# Mutations in a minibinder against a bacterial DUF3253 domain-containing protein

The target was a bacterial DUF3253 domain-containing protein.

Target sequence: MDIFLCEVCHRPGPEPICSRRCQGLRKLKSSLNTAEVRRRILEQLAKLEKDSSICPGRLAKIVLDSMEIHLKEERDALSILREDLFTMRDEGVLRFFQKNVLVPKARGPLDLRGPFRLKPKWGASV

Starting binder sequence: MSLRELAEAIRRDPEKVFREMSYTEFLAYMRAGVYVARNHPSPEARRRGREFVLFLWNSRQEYMRRVYGVDVNQ

A model of the two together, with the target as the first chain:
């Protein structure tokens, strides 16, 4: 009867958290300081050489490791930071690429599959 | 844009709507629909809100599948 959006993956359904996996990720994500996460993301992007890119899952794991959160799988790290990364993209400070093609803003964090890369936006190092 | 106007725009030209809609905007509409579905005093409005949420979600999934060849959460 009721409808909710899953607090982690945003899928509509009968419950506020759609799965045990999302339940675990929600608890971990709720303990993170968004401003600190973003600062650390920008710090890692600033270390990239010109025209270099980084796998978003690898970036997410590096950032969480630096915050003493050590997840075994890069995909779990990405799941936790995915919303922050897409918000930062919408703000114009970073871009996603898939097969060297810019990922359009219409594609959200649940729409990406397969390998993709992340770059800072030109002039967005600041 | 109202939820009704958005649904009408999607029925008319879903590619135009979703090509220009950011994920943040999409979530805002989804959350507005959920709010109506759960909180509106009219049972009929609550039902329409739920139908809107599912319509918006499914229409976006169809757009993503057709245009980018992707499934959500794969």
């Amino acid at each position: 009867m009721d409808i909710f959006l899953c607090e982690v993956c945003h899928r509509p359904g009968p419950e506020p958290i759609c799965s045990r996996r999302c339940q675990g990720l929600r608890k971990l994500k709720s303990s993170l300081n968004t401003a600190e996460v973003r600062r650390r993301i920008l710090e890692q992007l600033a270390k990239l050489e010109k025209d270099s890119s980084i796998c978003p899952g690898r970036l997410a794991k590096i950032v969480l490791d630096s915050m003493e959160i050590h997840l075994k799988e890069e995909r779990d790290a990405l799941s936790i930071l995915r919303e922050d990364l897409f918000t930062m993209r919408d703000e114009g400070v970073l871009r996603f690429f898939q097969k060297n093609v810019l990922v359009p803003k219409a594609r959200g964090p649940l729409d990406l599959r397969g390998p993709f890369r992340l770059k800072p936006k030109w002039g967005a190092s600041v | 844009m109202s939820l009704r106007e958005l649904a009408e725009a999607i029925r008319r030209d879903p590619e135009k709507v979703f090509r220009e809609m950011s994920y943040t905007e999409f979530l805002a509409y989804m959350r507005a629909g959920v709010y109506v579905a759960r909180n509106h005093p009219s049972p009929e409005a609550r039902r329409r809100g739920r139908e809107f949420v599912l319509f918006l979600w499914n229409s976006r999934q169809e757009y993503m599948r057709r245009v980018y060849g992707v499934d959500v959460n794969q």

Every complex described here was modelled, so structures and binding outcomes alike are predictions rather than measurements.

## R to H at position 19, Y to W at position 23

Following these mutations, the complex was predicted to be more stable, and the candidate became the template for further changes. In binder helix 3, Y23 had hydrogen-bonded to target H10 and rested against G108 and P109. Tryptophan traded that bond for broader packing that took in target H10, E83 and F86, and its backbone bonded to K105. Binder E20 also gained a salt bridge and a hydrogen bond to target K105. Position 19 only grazed the target, so the larger ring was the likelier cause.

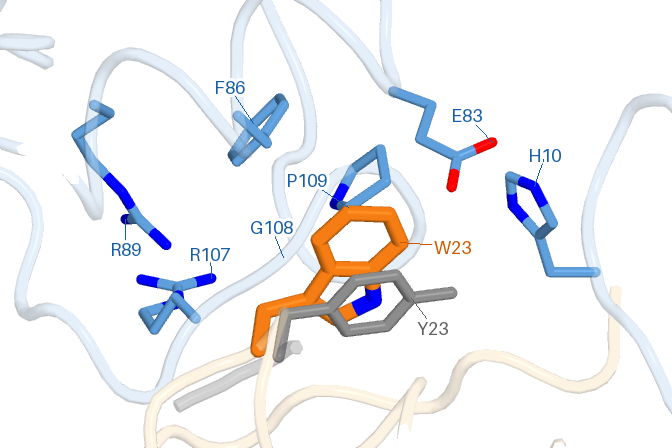
Y to W at position 23, with the old side chain gray, the new one orange and target residues, including H10, E83 and F86, blue. Each close-up shows one of several predicted models, with close polar atoms joined by dashes; the text goes by what most predictions agree on, which may be fewer bonds.

## W to M at position 23, L to K at 27, R to E at 31, Q to N at 74

Given these mutations, the candidate was expected to fall far short of the template. Binder positions 23 and 27 both left target H10, position 31 lost its salt bridge to target E83, and the binder shifted. Removing a ring and adding a charge beside the same histidine may have undone that patch.

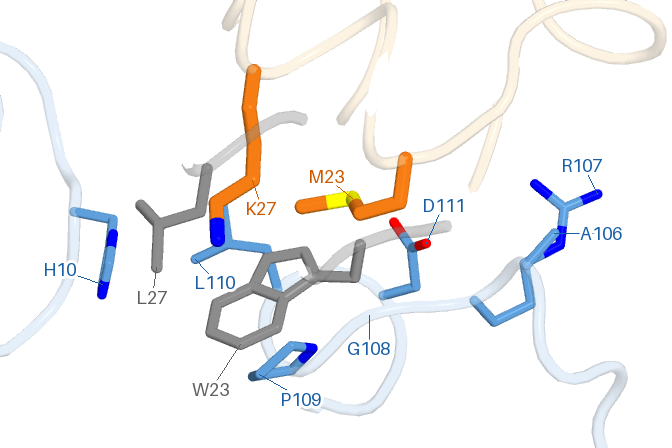
W to M at position 23 and L to K at 27, with target H10, G108 and L110.

## H to S at position 19

This candidate was predicted to bind about as well as the template, which was kept. Both side chains in helix 2 merely brushed target K105. Binder E20 lost its salt bridge to that lysine at no evident cost.

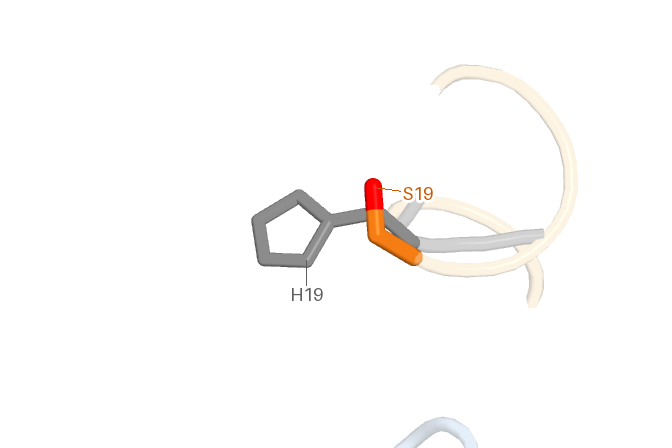
H to S at position 19, with no target residue close enough to draw.

## E to V at position 20, R to H at 31, R to I at 50, W to P at 57

On this prediction, the mutations would have made binding far weaker, and no reliable binding geometry emerged. In the template, E20 and R31 had paired with target K105 and E83, R50 had met target M1 and I3, and W57 had covered target R11 and P12. Proline may also have disrupted helix 4, but no single cause could be separated.

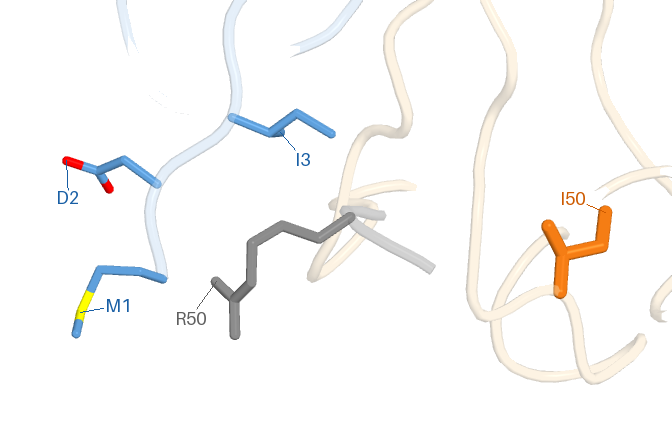
R to I at position 50, laid onto the template's pose, with target M1, D2 and I3.

## A to K at position 9, W to Y at 23, F to L at 55, N to Y at 58

In this mutant, predicted binding was diminished. Only position 23 contacted the target: tyrosine recovered its hydrogen bond to target H10 but did not reach E83 or F86. Binder E20 also let go of target K105. The smaller ring was a plausible cause, though the other mutations could have acted indirectly.

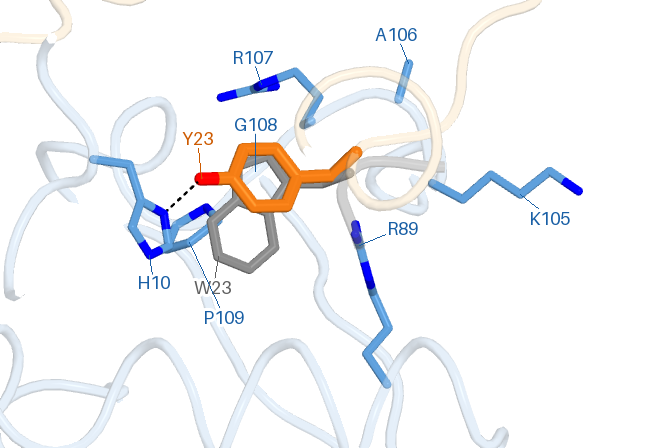
W to Y at position 23, with target H10, K105, G108 and P109.

## F to H at position 18, V to M at position 53

Following these mutations, the modelled complex was about equally stable, and neither was kept. Binder position 18 still skimmed target A106. In helix 4, methionine lay against target I3 as valine had, suggesting that either hydrophobic side chain sufficed.

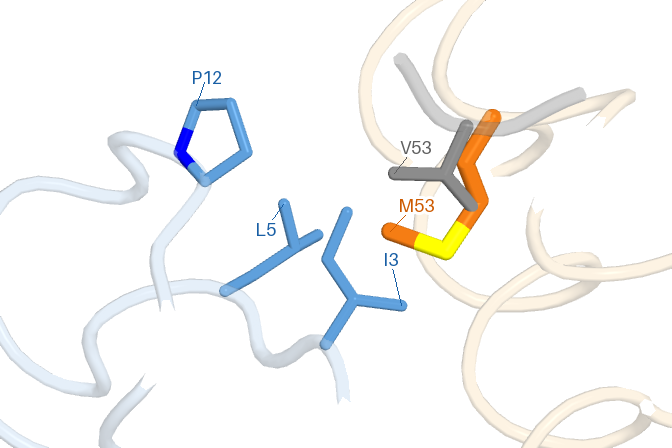
V to M at position 53, with target I3, L5 and P12.

## I to V at position 10

Given this mutation, the candidate was expected to roughly equal the template, which stayed. Neither residue in helix 1 made lasting contact with the target.

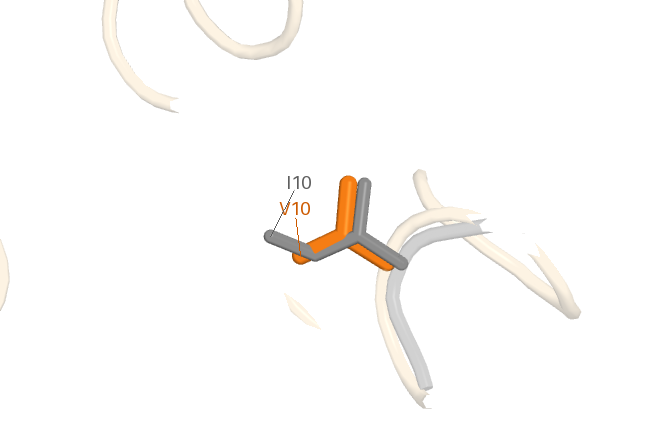
I to V at position 10, with no target residue near enough to show.

## W to Y at position 23, T to S at 24, L to H at 54, D to E at 71

This candidate was computed to bind about equally well and was not adopted. Serine preserved the hydrogen bond from position 24 to target D90. Tyrosine again missed target E83 and F86, but binder H54 and V53 reached target P12, and binder R38 paired with target D2. These gains may have offset the smaller ring.

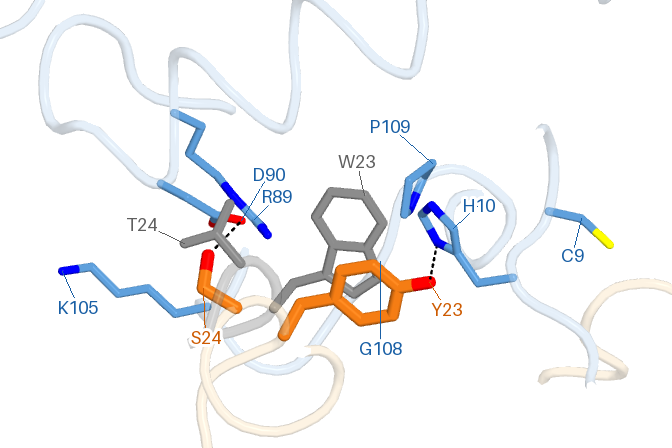
W to Y at position 23 and T to S at 24, with target H10, D90 and P109.

## M to F at position 30, W to Q at 57, M to E at 64, D to W at 71

On this prediction, binding would have been far weaker, and the binder could not be placed with confidence. Binder M30 and W57 had together covered target L5, R11 and P12, while binder M64 lay against target A106 and D111. Crowding at 30, lost aromatic surface at 57 and charge repulsion at 64 were all possible causes.

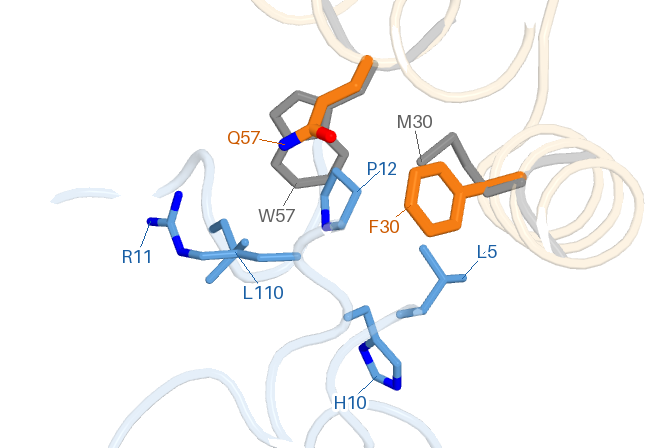
W to Q at position 57 and M to F at 30, laid onto the template's pose, with target L5, R11 and P12.

## W to Y at position 23, R to A at position 48

Predicted binding was diminished in this mutant. Position 48 lay off the interface, while tyrosine once more gave up packing against target E83 and F86. Binder E20, S22 and Y23 all lost their hold on target K105, and a new salt bridge from binder R38 to target D2 apparently did not compensate.

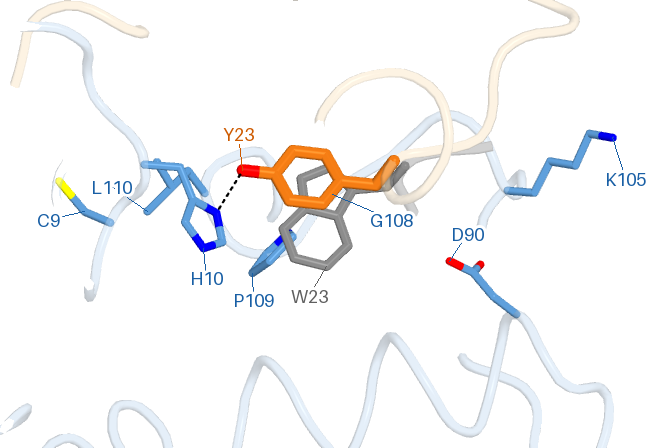
W to Y at position 23, with target H10, G108 and P109.

## L to Y at position 27, M to F at 30, R to Y at 31, R to I at 38

Following these mutations, the complex was predicted to be far less stable, with no dependable arrangement. All four sat in helix 3, where the original residues had met target H10, L5, P12, E83 and F4. Three new aromatic rings may have been too bulky for that face.

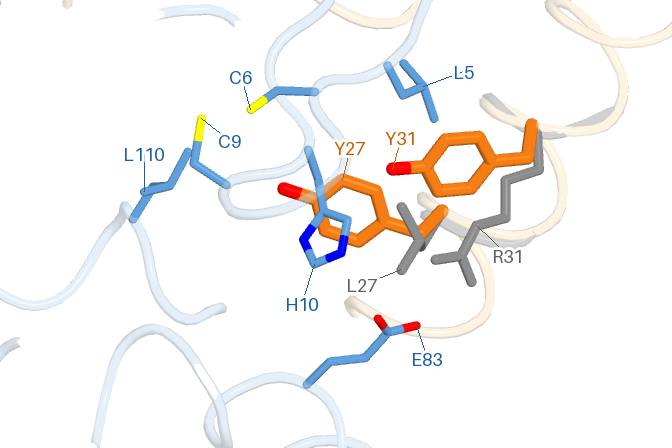
L to Y at position 27 and R to Y at 31, laid onto the template's pose, with target L5, H10 and E83.

## Q to E at position 74

Given this mutation, the candidate was expected to bind much like the template, which was retained. The binder's last residue exchanged a hydrogen bond with target R113 for a salt bridge. Charge pairs at a chain end often add little, which may have applied here.

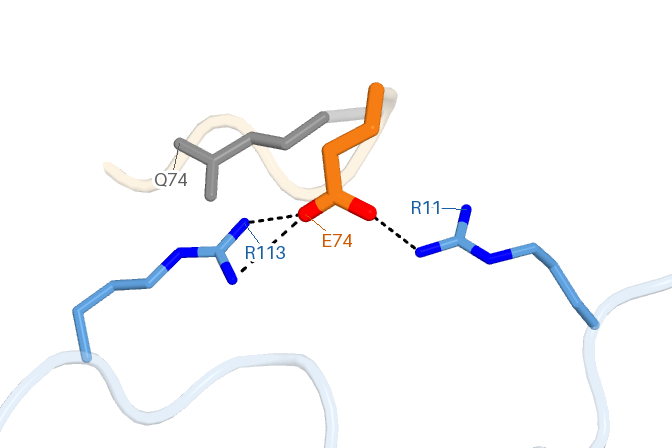
Q to E at position 74, with target R11 and R113.

## M to E at position 64, V to D at position 70

This candidate was predicted to bind worse than the template. Both original side chains, in helix 4 and the following loop, had rested against target D111. Binder E64 now put a negative charge beside that aspartate, binder D70 lost contact, and the pose moved. Repulsion was a reasonable inference, though neither mutation was tested alone.

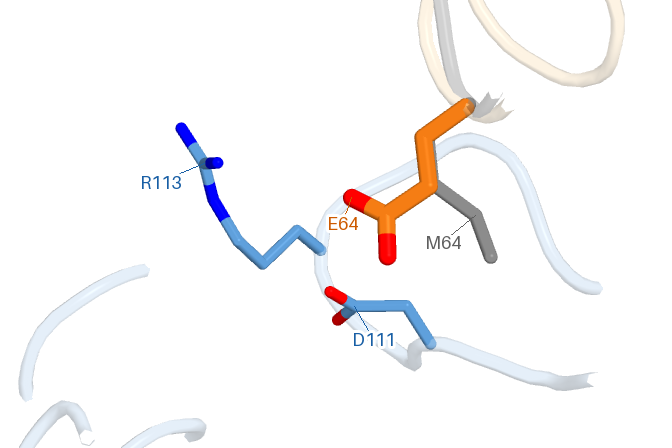
M to E at position 64, with the old binder laid onto the new pose beside target D111 and R113.

## E to V at position 15, H to A at 19, E to T at 25, L to M at 56

On this prediction, the mutations would have made little difference to binding, and the template stayed as it was. Position 19 remained at the fringe of target K105 and A106, and the other three made no persistent contact.

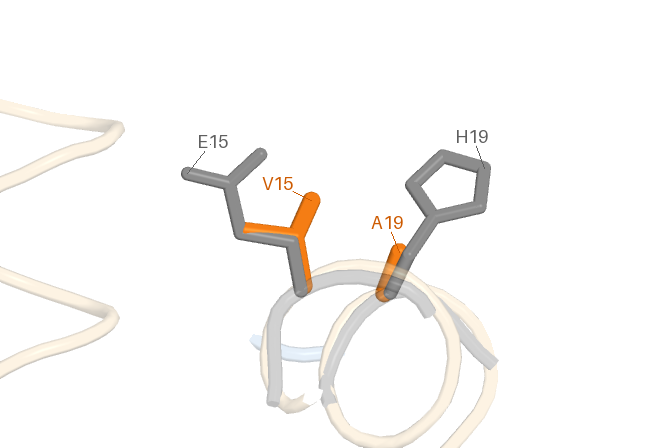
H to A at position 19 and E to V at 15, with no target residue within drawing range.

## E to V at position 15, R to K at 31, A to E at 32, Q to E at 74

This mutant's predicted binding was enhanced, and it became the template. Position 31 lost its salt bridge to target E83, binder E74 made a backbone hydrogen bond with target R113, and positions 15 and 32 stayed off the interface. Binder R38 gained target D2 and binder W57 regained target H10, but both contacts had appeared before without improvement. The contacts therefore did not explain the gain.

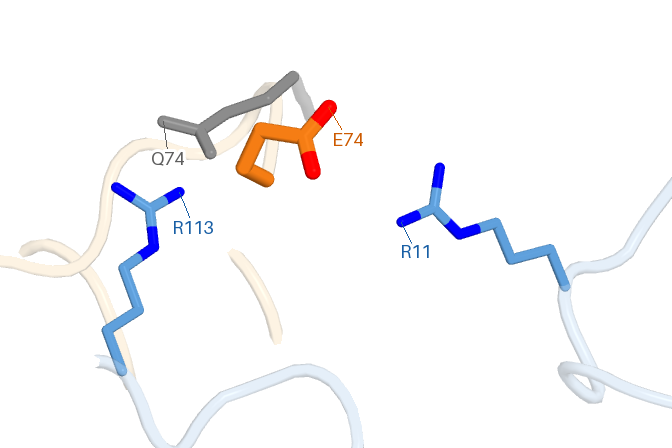
Q to E at position 74, beside target R11 and R113.

## R to G at position 38, D to T at position 71

Following these mutations, the modelled complex was less stable than the new template's. Glycine removed a salt bridge to target D2 and packing against F4, and may have loosened helix 3. Binder T71 gained a backbone hydrogen bond with target R113, apparently too little to make up the loss.

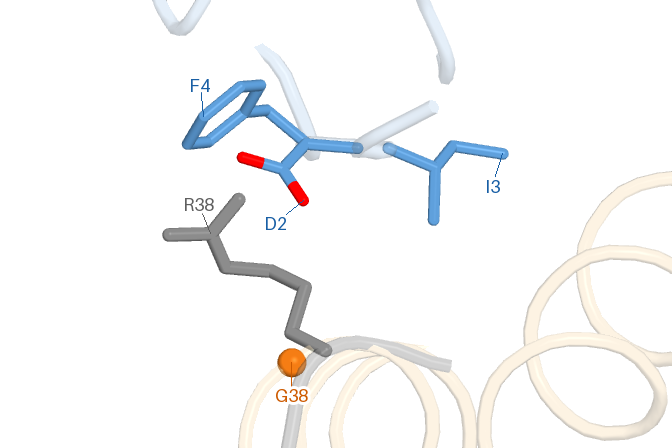
R to G at position 38, with target D2, I3 and F4.

## Q to N at position 61

Given this mutation, the candidate was expected to surpass the template, and it took its place. The shorter side chain in helix 4 withdrew from a glancing contact with target D111. In the binder's tail, V70 gained packing against target R113, while V72 met target L110 and formed a backbone hydrogen bond with target R11. Shortening the residue may have let the tail settle closer.

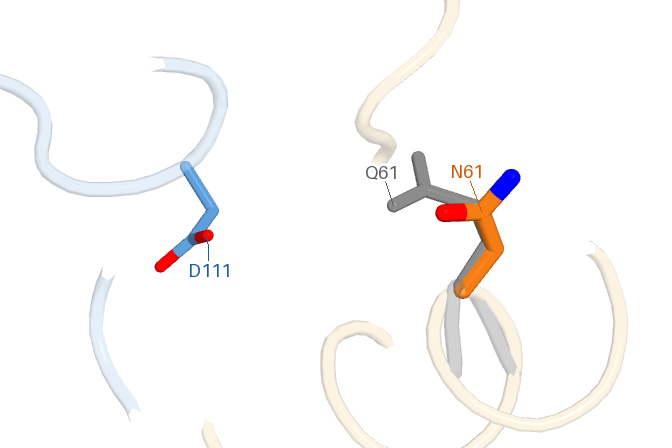
Q to N at position 61, with target D111.

## R to K at position 60, V to A at position 70

On this prediction, the mutations would have made binding far weaker. Binder R60 had bonded to the backbone of target A106 and paired with D111; lysine kept the charge but neither contact. Alanine lost valine's packing against target D111 and R113. Arginine's branched head probably suited the two-way contact, although either mutation could have driven the loss.

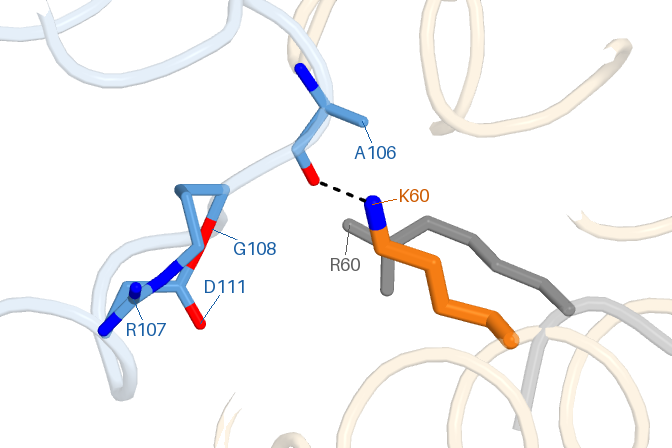
R to K at position 60, with target A106, R107, G108 and D111.

## The resulting design and what the target wants

The best design came from Q to N at position 61 and also carried V15, H19, W23, K31, E32 and E74. It was predicted to bind far better than the start, with a confidently modelled interface.

Final binder sequence: MSLRELAEAIRRDPVKVFHEMSWTEFLAYMKEGVYVARNHPSPEARRRGREFVLFLWNSRNEYMRRVYGVDVNE

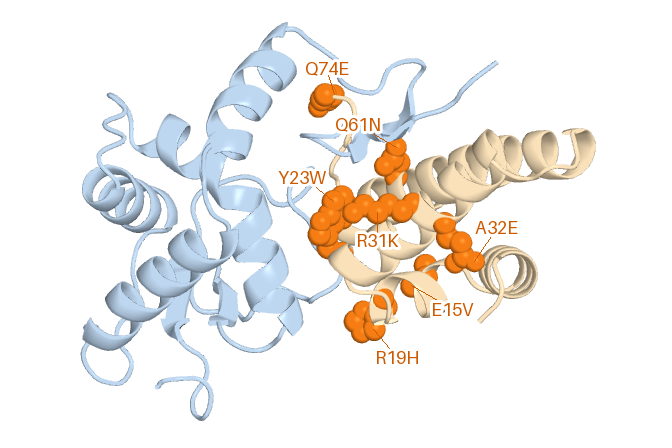
The whole final complex, with the target pale blue, the binder pale orange and side chains that differ from the start as orange spheres.

The predictions favored an interface carried by binder helices 3 and 4 and the tail. Tryptophan was preferred at 23, finally against target H10, G108 and P109, although one combination tolerated tyrosine. Nearby, binder E20 paired with target K105, and a hydroxyl at 24 bonded to target D90. Hydrophobic residues at 27, 30, 34, 53 and 54, with W57, covered target I3 to L5 and H10 to P12, flanked by binder R38 and R50. Around target D111, the favored set was arginine at 60, asparagine at 61 and nonpolar side chains at 64 and 70.

Binder positions 10 and 19 tolerated change. The predictions disfavored acids at 64 and 70, several added rings on helix 3, glycine or proline at helical contact sites, and lysine at 60 paired with alanine at 70. Each of those warnings came from mutations made in combination.